# Mutating a helical minibinder against a peroxiredoxin

The starting design is a 93-residue minibinder that sets two helices against a thioredoxin-dependent peroxiredoxin from Veillonellaceae. All structures and binding outcomes here are computed predictions, not measurements.

Target sequence: MAELKVGDKAPDFSIVNDANEIVSLKELTGQKVILYFYPKDNTPGCSVEAQQFNEAYEMLKKAGYIVLGVSRDTVKRHVNFKAKYDLQFNLLADTEEVLCHAYGVMKEKKLYGKVSSGIERSTFVIDEAGVLTHVYRGVKAKEHVGQLLKDLGL

Starting design: GPEEEEAERDDLRDFFDEKFDELMSQLEDLQESFEKHGASEEKERRLKAAAMRFFASKAIVYRLLGRAEFATARRKFEYYHSEIAAEIARLQQ

The two are predicted to dock like this:
């Protein structure tokens, strides 16, 4: 399977957010989007990453970006996670892994005949025309947002 | 109450999920390394044993969590995680 790269059109999506509202990439045409994928709500690493995006949120908005966080958690879990850390950006409930597969962020773990899969922490920056300008795969939660801001000139 | 119990269970589950996922990734990395670079029969046996302990430990911890035996689940998690992490470190040398 060919991996998404800078310059590719970002795969479209239509998925519910933490408020049970449908968010689609097509309807975000004209808007810069930071779409980040994380393994699971409320875990230490995922909480650090979400808090760092939250701390940067006003700066990102001023620069024309919105932030969308994606995991396989339910809407209910997203509501609780968002409330716990007072997150100001939308969380998308990809319970069926449609978005995860479209962006190629599912990593299979196989160990002595036992197979499991999970989200590889990744971030995609999408310009106003729906084109990928930055792709980050396998990032470390603690360091990623700071590096992303530098790369965006912020 | 029941709401506080469910919240505590969810918090512990999320914590255990992340830490066990980290261990599984380390075990998988060792397996891949042994396949690429070779390893003694002893090291391969130890890695397999560590993996089996990992799966058994997860099952025990999550069963205790489901039964709301939170203090016991935490103690067992700490013991198993520490033991498996130490073996991973020895196998990396």
């Amino acid at each position: 399977m060919a991996e998404l790269k800078v310059g590719d059109k970002a795969p479209d999506f239509s998925i519910v957010n933490d408020a049970n509202e449908i968010v689609s990439l097509k309807e975000l045409t004209g808007q810069k989007v930071i779409l980040y994928f994380y393994p699971k709500d409320n875990t230490p690493g995922c909480s650090v990453e979400a808090q760092q995006f939250n701390e940067a949120y006003e700066m990102l908005k001023k620069a024309g970006y919105i932030v969308l966080g994606v995991s396989r958690d339910t809407v209910k879990r997203h509501v609780n996670f968002k409330a716990k850390y007072d997150l100001q950006f939308n969380l998308l409930a990809d319970t069926e892994e449609v978005l995860c597969h479209a962006y190629g962020v599912m990593k299979e773990k196989k160990l002595y005949g036992k197979v499991s899969s999970g989200i590889e922490r990744s971030t995609f920056v999408i310009d106003e025309a729906g084109v990928l300008t930055h792709v980050y795969r396998g990032v470390k939660a603690k360091e990623h947002v700071g590096q992303l801001l530098k790369d965006l000139g912020l | 109450g029941p709401e506080e119990e469910e919240a505590e269970r969810d918090d512990l589950r999320d914590f255990f999920d992340e830490k066990f996922d980290e261990l599984m990734s380390q075990l998988e990395d060792l397996q891949e390394s042994f396949e690429k670079h070779g390893a003694s029969e002893e090291k391969e046996r130890r890695l397999k044993a560590a993996a089996m302990r990992f799966f058994a430990s997860k099952a025990i911890v999550y069963r205790l969590l489901g039964r709301a035996e939170f203090a016991t689940a935490r103690r067992k998690f700490e013991y198993y995680h520490s033991e498996i992490a130490a073996e991973i470190a020895r196998l990396q040398q």

On binder helix 1, the acidic D11, D14, D17 and E18 face the target's K40 to G45 stretch and its nearby R77 and K84, while binder F15 rests on target P44. Farther along, helix 1 joins helix 2 around a second target patch, formed by the strand residues K109, L111 and K114 and the loop residue Y112.

## Round 1: A to I at position 51

Binder A51, on helix 2, lies against target L111 and Y112. For the isoleucine variant, the predicted affinity declines, and the starting design remains the working design. No reliable bound arrangement emerges, so the cause is uncertain, but a branched side chain may need more room than this site offers.

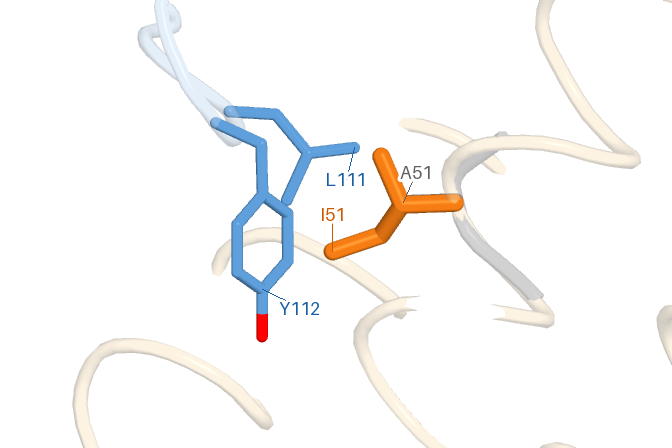
A to I at position 51, overlaid on the earlier pose, with the old side chain gray, the new one orange, and target L111 and Y112 blue. Here and below, any dashes link polar atoms that lie close in one sampled model; the text goes by what most predictions agree on, which may be fewer bonds.

## Round 2: Q to K at position 31

Binder Q31, on helix 1, touches target L111. In the lysine variant, modelled recognition of the target is poorer, so glutamine stays. The variant cannot be placed with confidence, though a positive charge plausibly sits badly beside a leucine flanked by target lysines.

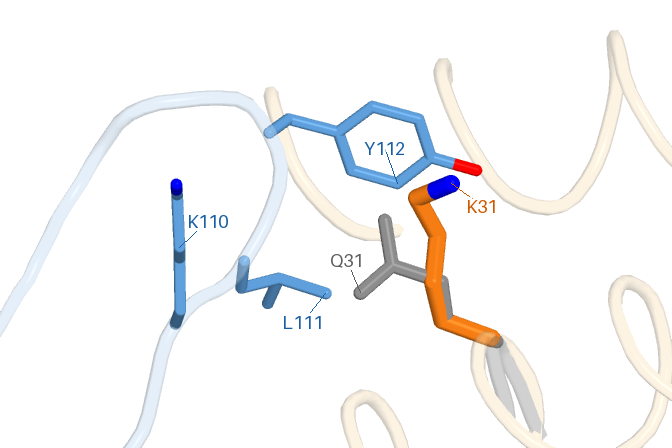
Q to K at position 31, overlaid on the earlier pose, with target K110, L111 and Y112.

## Round 3: D to S at position 11

Binder D11 hydrogen-bonds to target N42 and forms a salt bridge with K84. Our model estimates that serine diminishes binding, and the mutation is dropped. Its contacts are uncertain, but a short, neutral side chain cannot form a salt bridge, which may explain the loss.

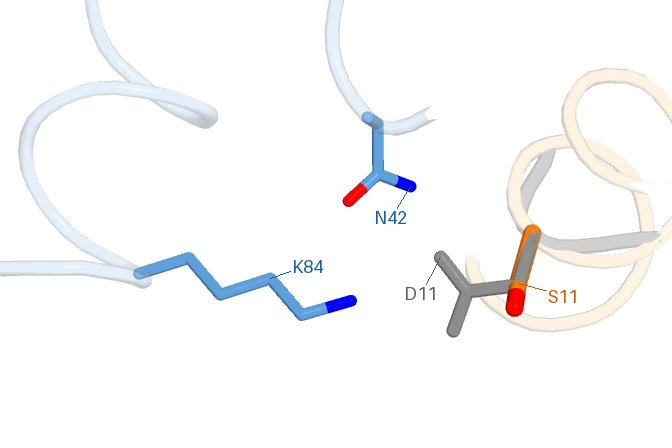
D to S at position 11, overlaid on the earlier pose, with target N42 and K84.

## Round 4: E to A at position 28

Binder E28, on helix 1, leans on target K109 without forming a salt bridge. Set against the working design, the alanine variant is far superior in predicted binding and replaces it.

Alanine still touches K109. Binder D29 now pairs with that lysine and Q31 reaches target Y112, while binder M24 and S25 lose their hold on K109. A small, uncharged residue probably lets the helix settle better against the target strand.

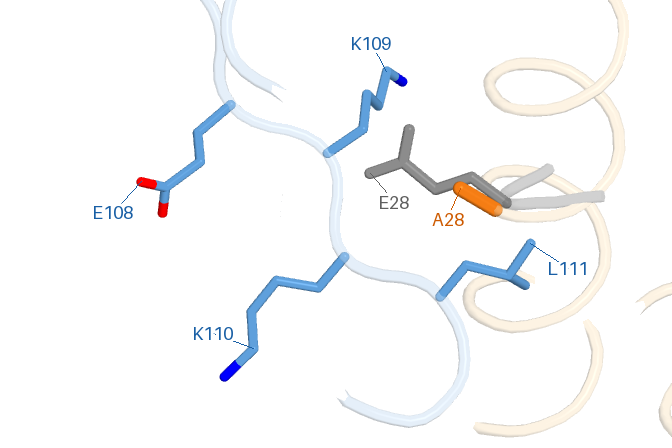
E to A at position 28, with target E108, K109, K110 and L111.

## Round 5: D to E at position 17

Binder D17 forms a salt bridge with K40 in a target loop. With glutamate, the computed affinity holds steady, and aspartate is retained. The longer side chain keeps the bridge and also lies along the lysine, suggesting that either acid has enough reach.

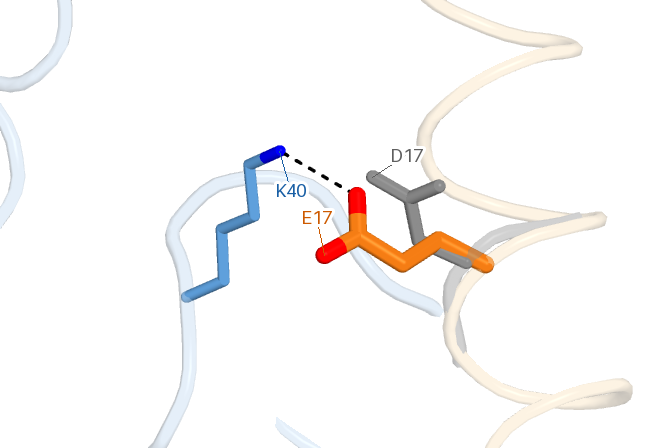
D to E at position 17, with target K40.

## Round 6: E to L at position 18

Binder E18 nestles against target T43 and P44, hydrogen-bonding to T43 and the backbone of G45. In the leucine variant, predicted recognition is far poorer, so glutamate stays.

Leucine preserves the packing but cannot make those hydrogen bonds. Binder D11 and D14 also lose their hydrogen bonds to target N42, and D14 its salt bridge with K40. A carboxylate suits the exposed backbone amides near the start of a target helix, and here it appears to steady the surrounding polar network.

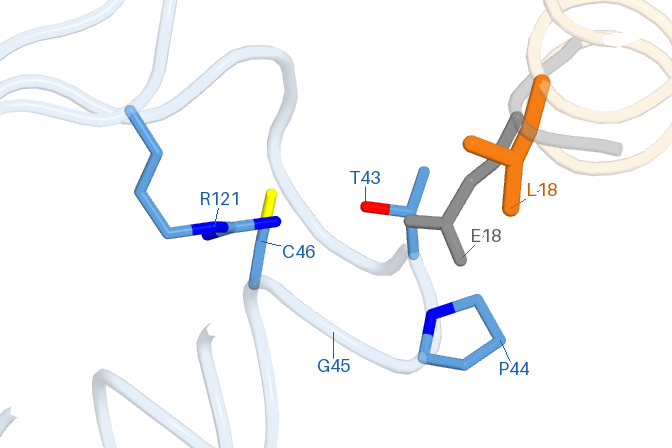
E to L at position 18, with target T43, P44, G45, C46 and R121.

## Round 7: A to D at position 28

Binder A28, carried forward from round 4, touches target K109. The model estimates that aspartate greatly diminishes binding, and alanine is kept.

Aspartate still meets K109, and binder L47 gains contact with target Y112, but binder D29 loses its bridge to K109 and Q31 leaves Y112. Both acids fare much worse than alanine, so the trouble is probably a carboxylate in this spot rather than length alone.

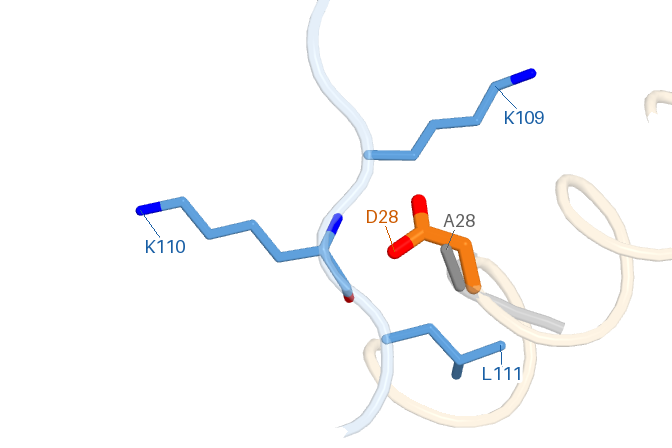
A to D at position 28, with target K109, K110 and L111.

## Round 8: Q to F at position 31

In the working design, Q31 rests on target Y112. The phenylalanine variant proves inferior in modelled binding and is set aside. Its ring touches both L111 and Y112, so the contacts do not explain the decline. Since lysine also fares worse, the site may prefer a neutral, polar side chain.

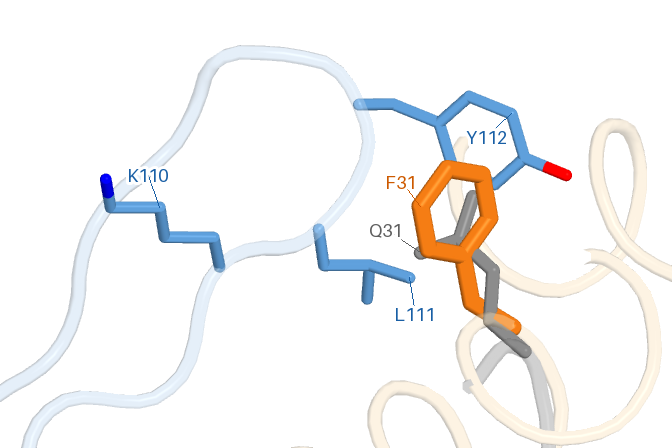
Q to F at position 31, with target K110, L111 and Y112.

## Round 9: M to Q at position 52

Binder M52, on helix 2, lies against target Y112. For the glutamine variant, the predicted affinity improves, and it becomes the working design.

Glutamine makes no lasting contact with the target, while binder L47 returns to Y112. Removing methionine may let the tyrosine sit better against the rest of helix 2, with the polar glutamine comfortable in water.

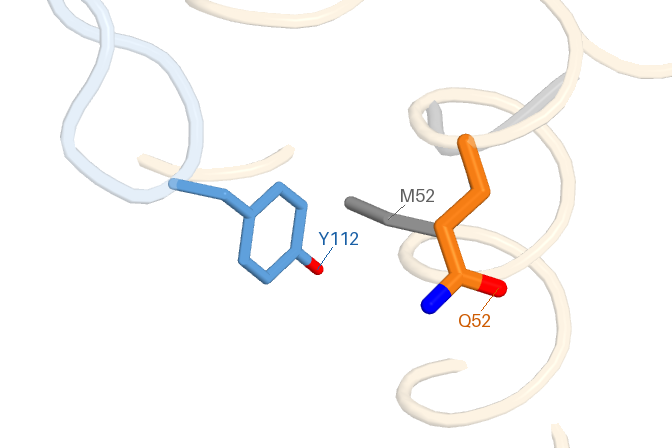
M to Q at position 52, with target Y112.

## Round 10: M to F at position 24

Binder M24, on helix 1, touches target L111 and S116. With phenylalanine, predicted recognition is essentially unchanged, so methionine remains. The ring keeps those partners and adds K109 and K114. The site seems to accept a bulkier hydrophobic group without rewarding it.

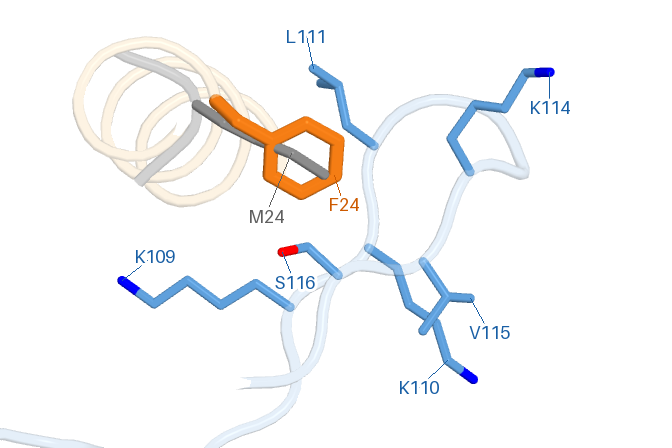
M to F at position 24, with target residues including K109, L111, K114 and S116.

## Round 11: D to A at position 17 and L to S at position 27

Binder D17 pairs with target K40, and binder L27 lies against target L111. Our model estimates that these mutations together sharply diminish binding, and neither is kept.

A17 has no steady partner, although S27 still touches L111. Binder D11 loses its bridge to target K84, and D14 lets go of N42. The missing charge and the reduced hydrophobic cover could each contribute, and this round cannot separate them.

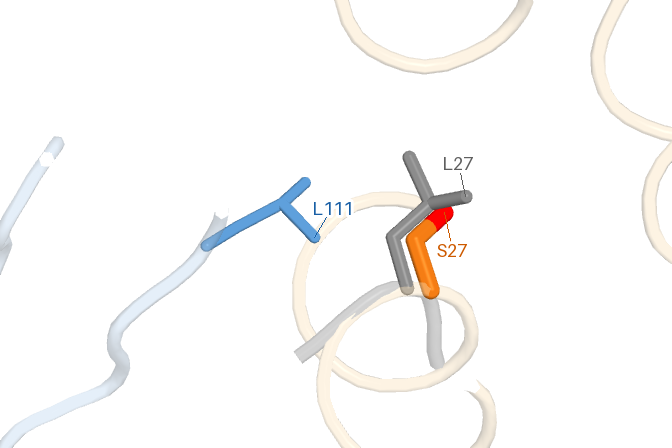
L to S at position 27, with target L111.

## Round 12: S to Q at position 25

Binder S25 only grazes target K109. Compared with the working design, the glutamine variant is indistinguishable in computed binding, so serine stays. Glutamine rests against K109, as does binder M24, and binder D21 gains a salt bridge to it. Extra contacts with a flexible lysine may be offset by the cost of holding it still.

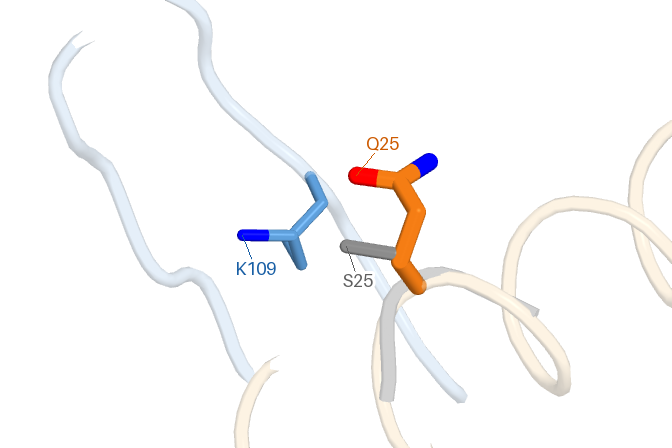
S to Q at position 25, with target K109.

## Round 13: D to E at position 10 and A to S at position 28

Binder D10, on helix 1, has no stable target contact, while A28 touches target K109. For the double variant, the predicted affinity improves, and both mutations enter the working design.

The longer E10 reaches target R77 to form a salt bridge, and S28 hydrogen-bonds to the backbone of target K110 while remaining small and uncharged. Either could help, and this comparison alone credits neither.

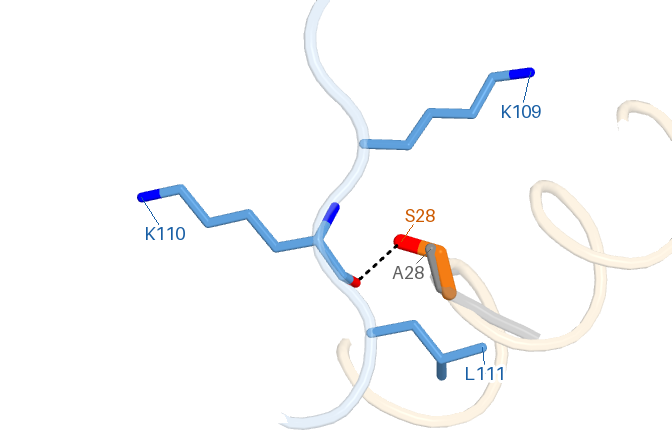
A to S at position 28, with target K109, K110 and L111.

## Round 14: S to A at position 28

This mutation removes the binder hydroxyl that bonds to the backbone of target K110, leaving binder E10 in place. Modelled recognition stays about the same, and the working design keeps serine.

Alanine again touches target K109, and binder Q31 gains contact with L111. The serine hydrogen bond thus appears dispensable, pointing to E10 as the likelier source of the gain in round 13.

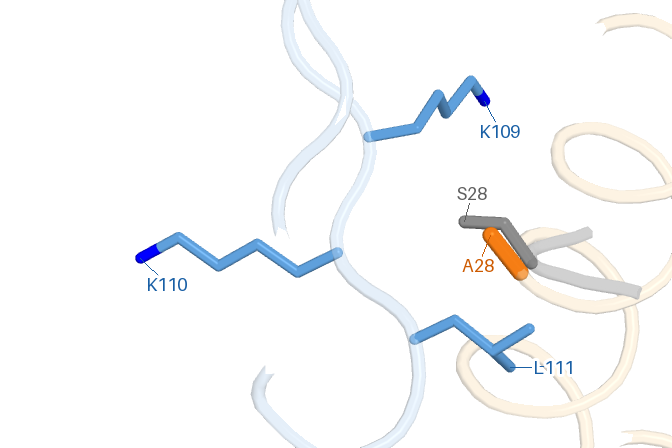
S to A at position 28, with target K109, K110 and L111.

## Round 15: E to A at position 44

Binder E44, on helix 2, just brushes target Y112. The model estimates that alanine does not appreciably change binding, so glutamate remains. Alanine's contact is equally marginal, suggesting a position at the rim of the interface.

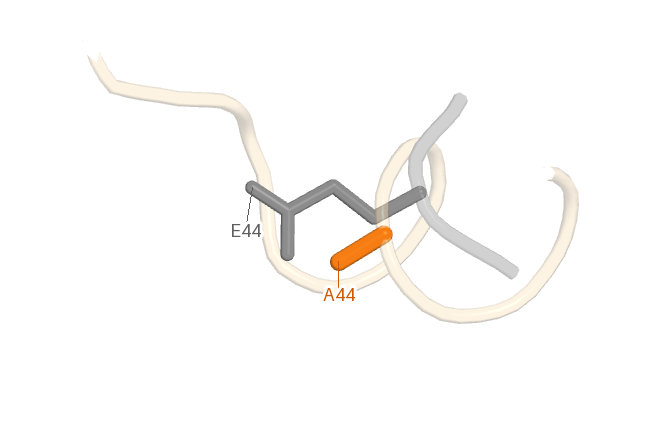
E to A at position 44, with no target residue near enough to be drawn.

## The final design and what the target wants

The best design overall is that of round 13, with far better predicted binding than the start. It carries D to E at position 10, E to S at position 28 and M to Q at position 52.

Final design: GPEEEEAEREDLRDFFDEKFDELMSQLSDLQESFEKHGASEEKERRLKAAAQRFFASKAIVYRLLGRAEFATARRKFEYYHSEIAAEIARLQQ

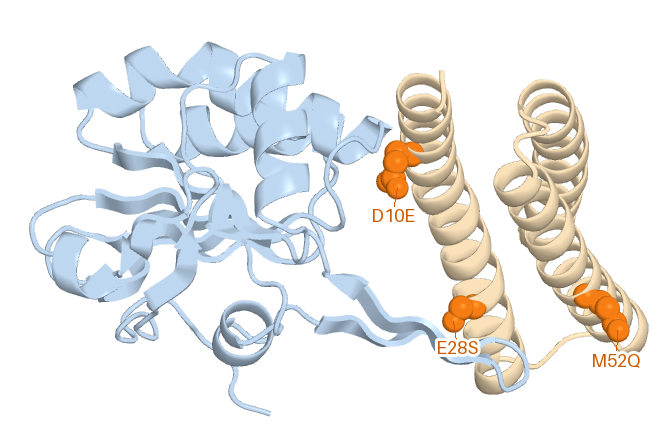
The final complex, with the target pale blue, the binder pale orange and the side chains that differ from the start as orange spheres.

Around target K40 to G45 and R77, the predictions favor acidic binder residues at positions 10, 11, 14, 17 and 18. The hydrogen-bonding glutamate at 18 has the strongest support, aspartate outperforms serine at 11, and either acid serves at 17. The role of D14 is inferred from its contacts alone.

Around target L111 and Y112, the modelled interface rests on the binder's hydrophobic M24, L27, L47, A51 and F55, joined by Q31 and K48. Facing the target strand, the predictions favor a small, uncharged residue at binder position 28, either alanine or serine. They also favor glutamine at 31 and 52 and alanine at 51, and accept methionine or phenylalanine at 24.

They argue against an acid at 28, leucine at 18, lysine or phenylalanine at 31, branched bulk at 51, and giving up D17 and L27 together. Simply adding contacts, as at positions 24 and 25, brings no expected gain in affinity.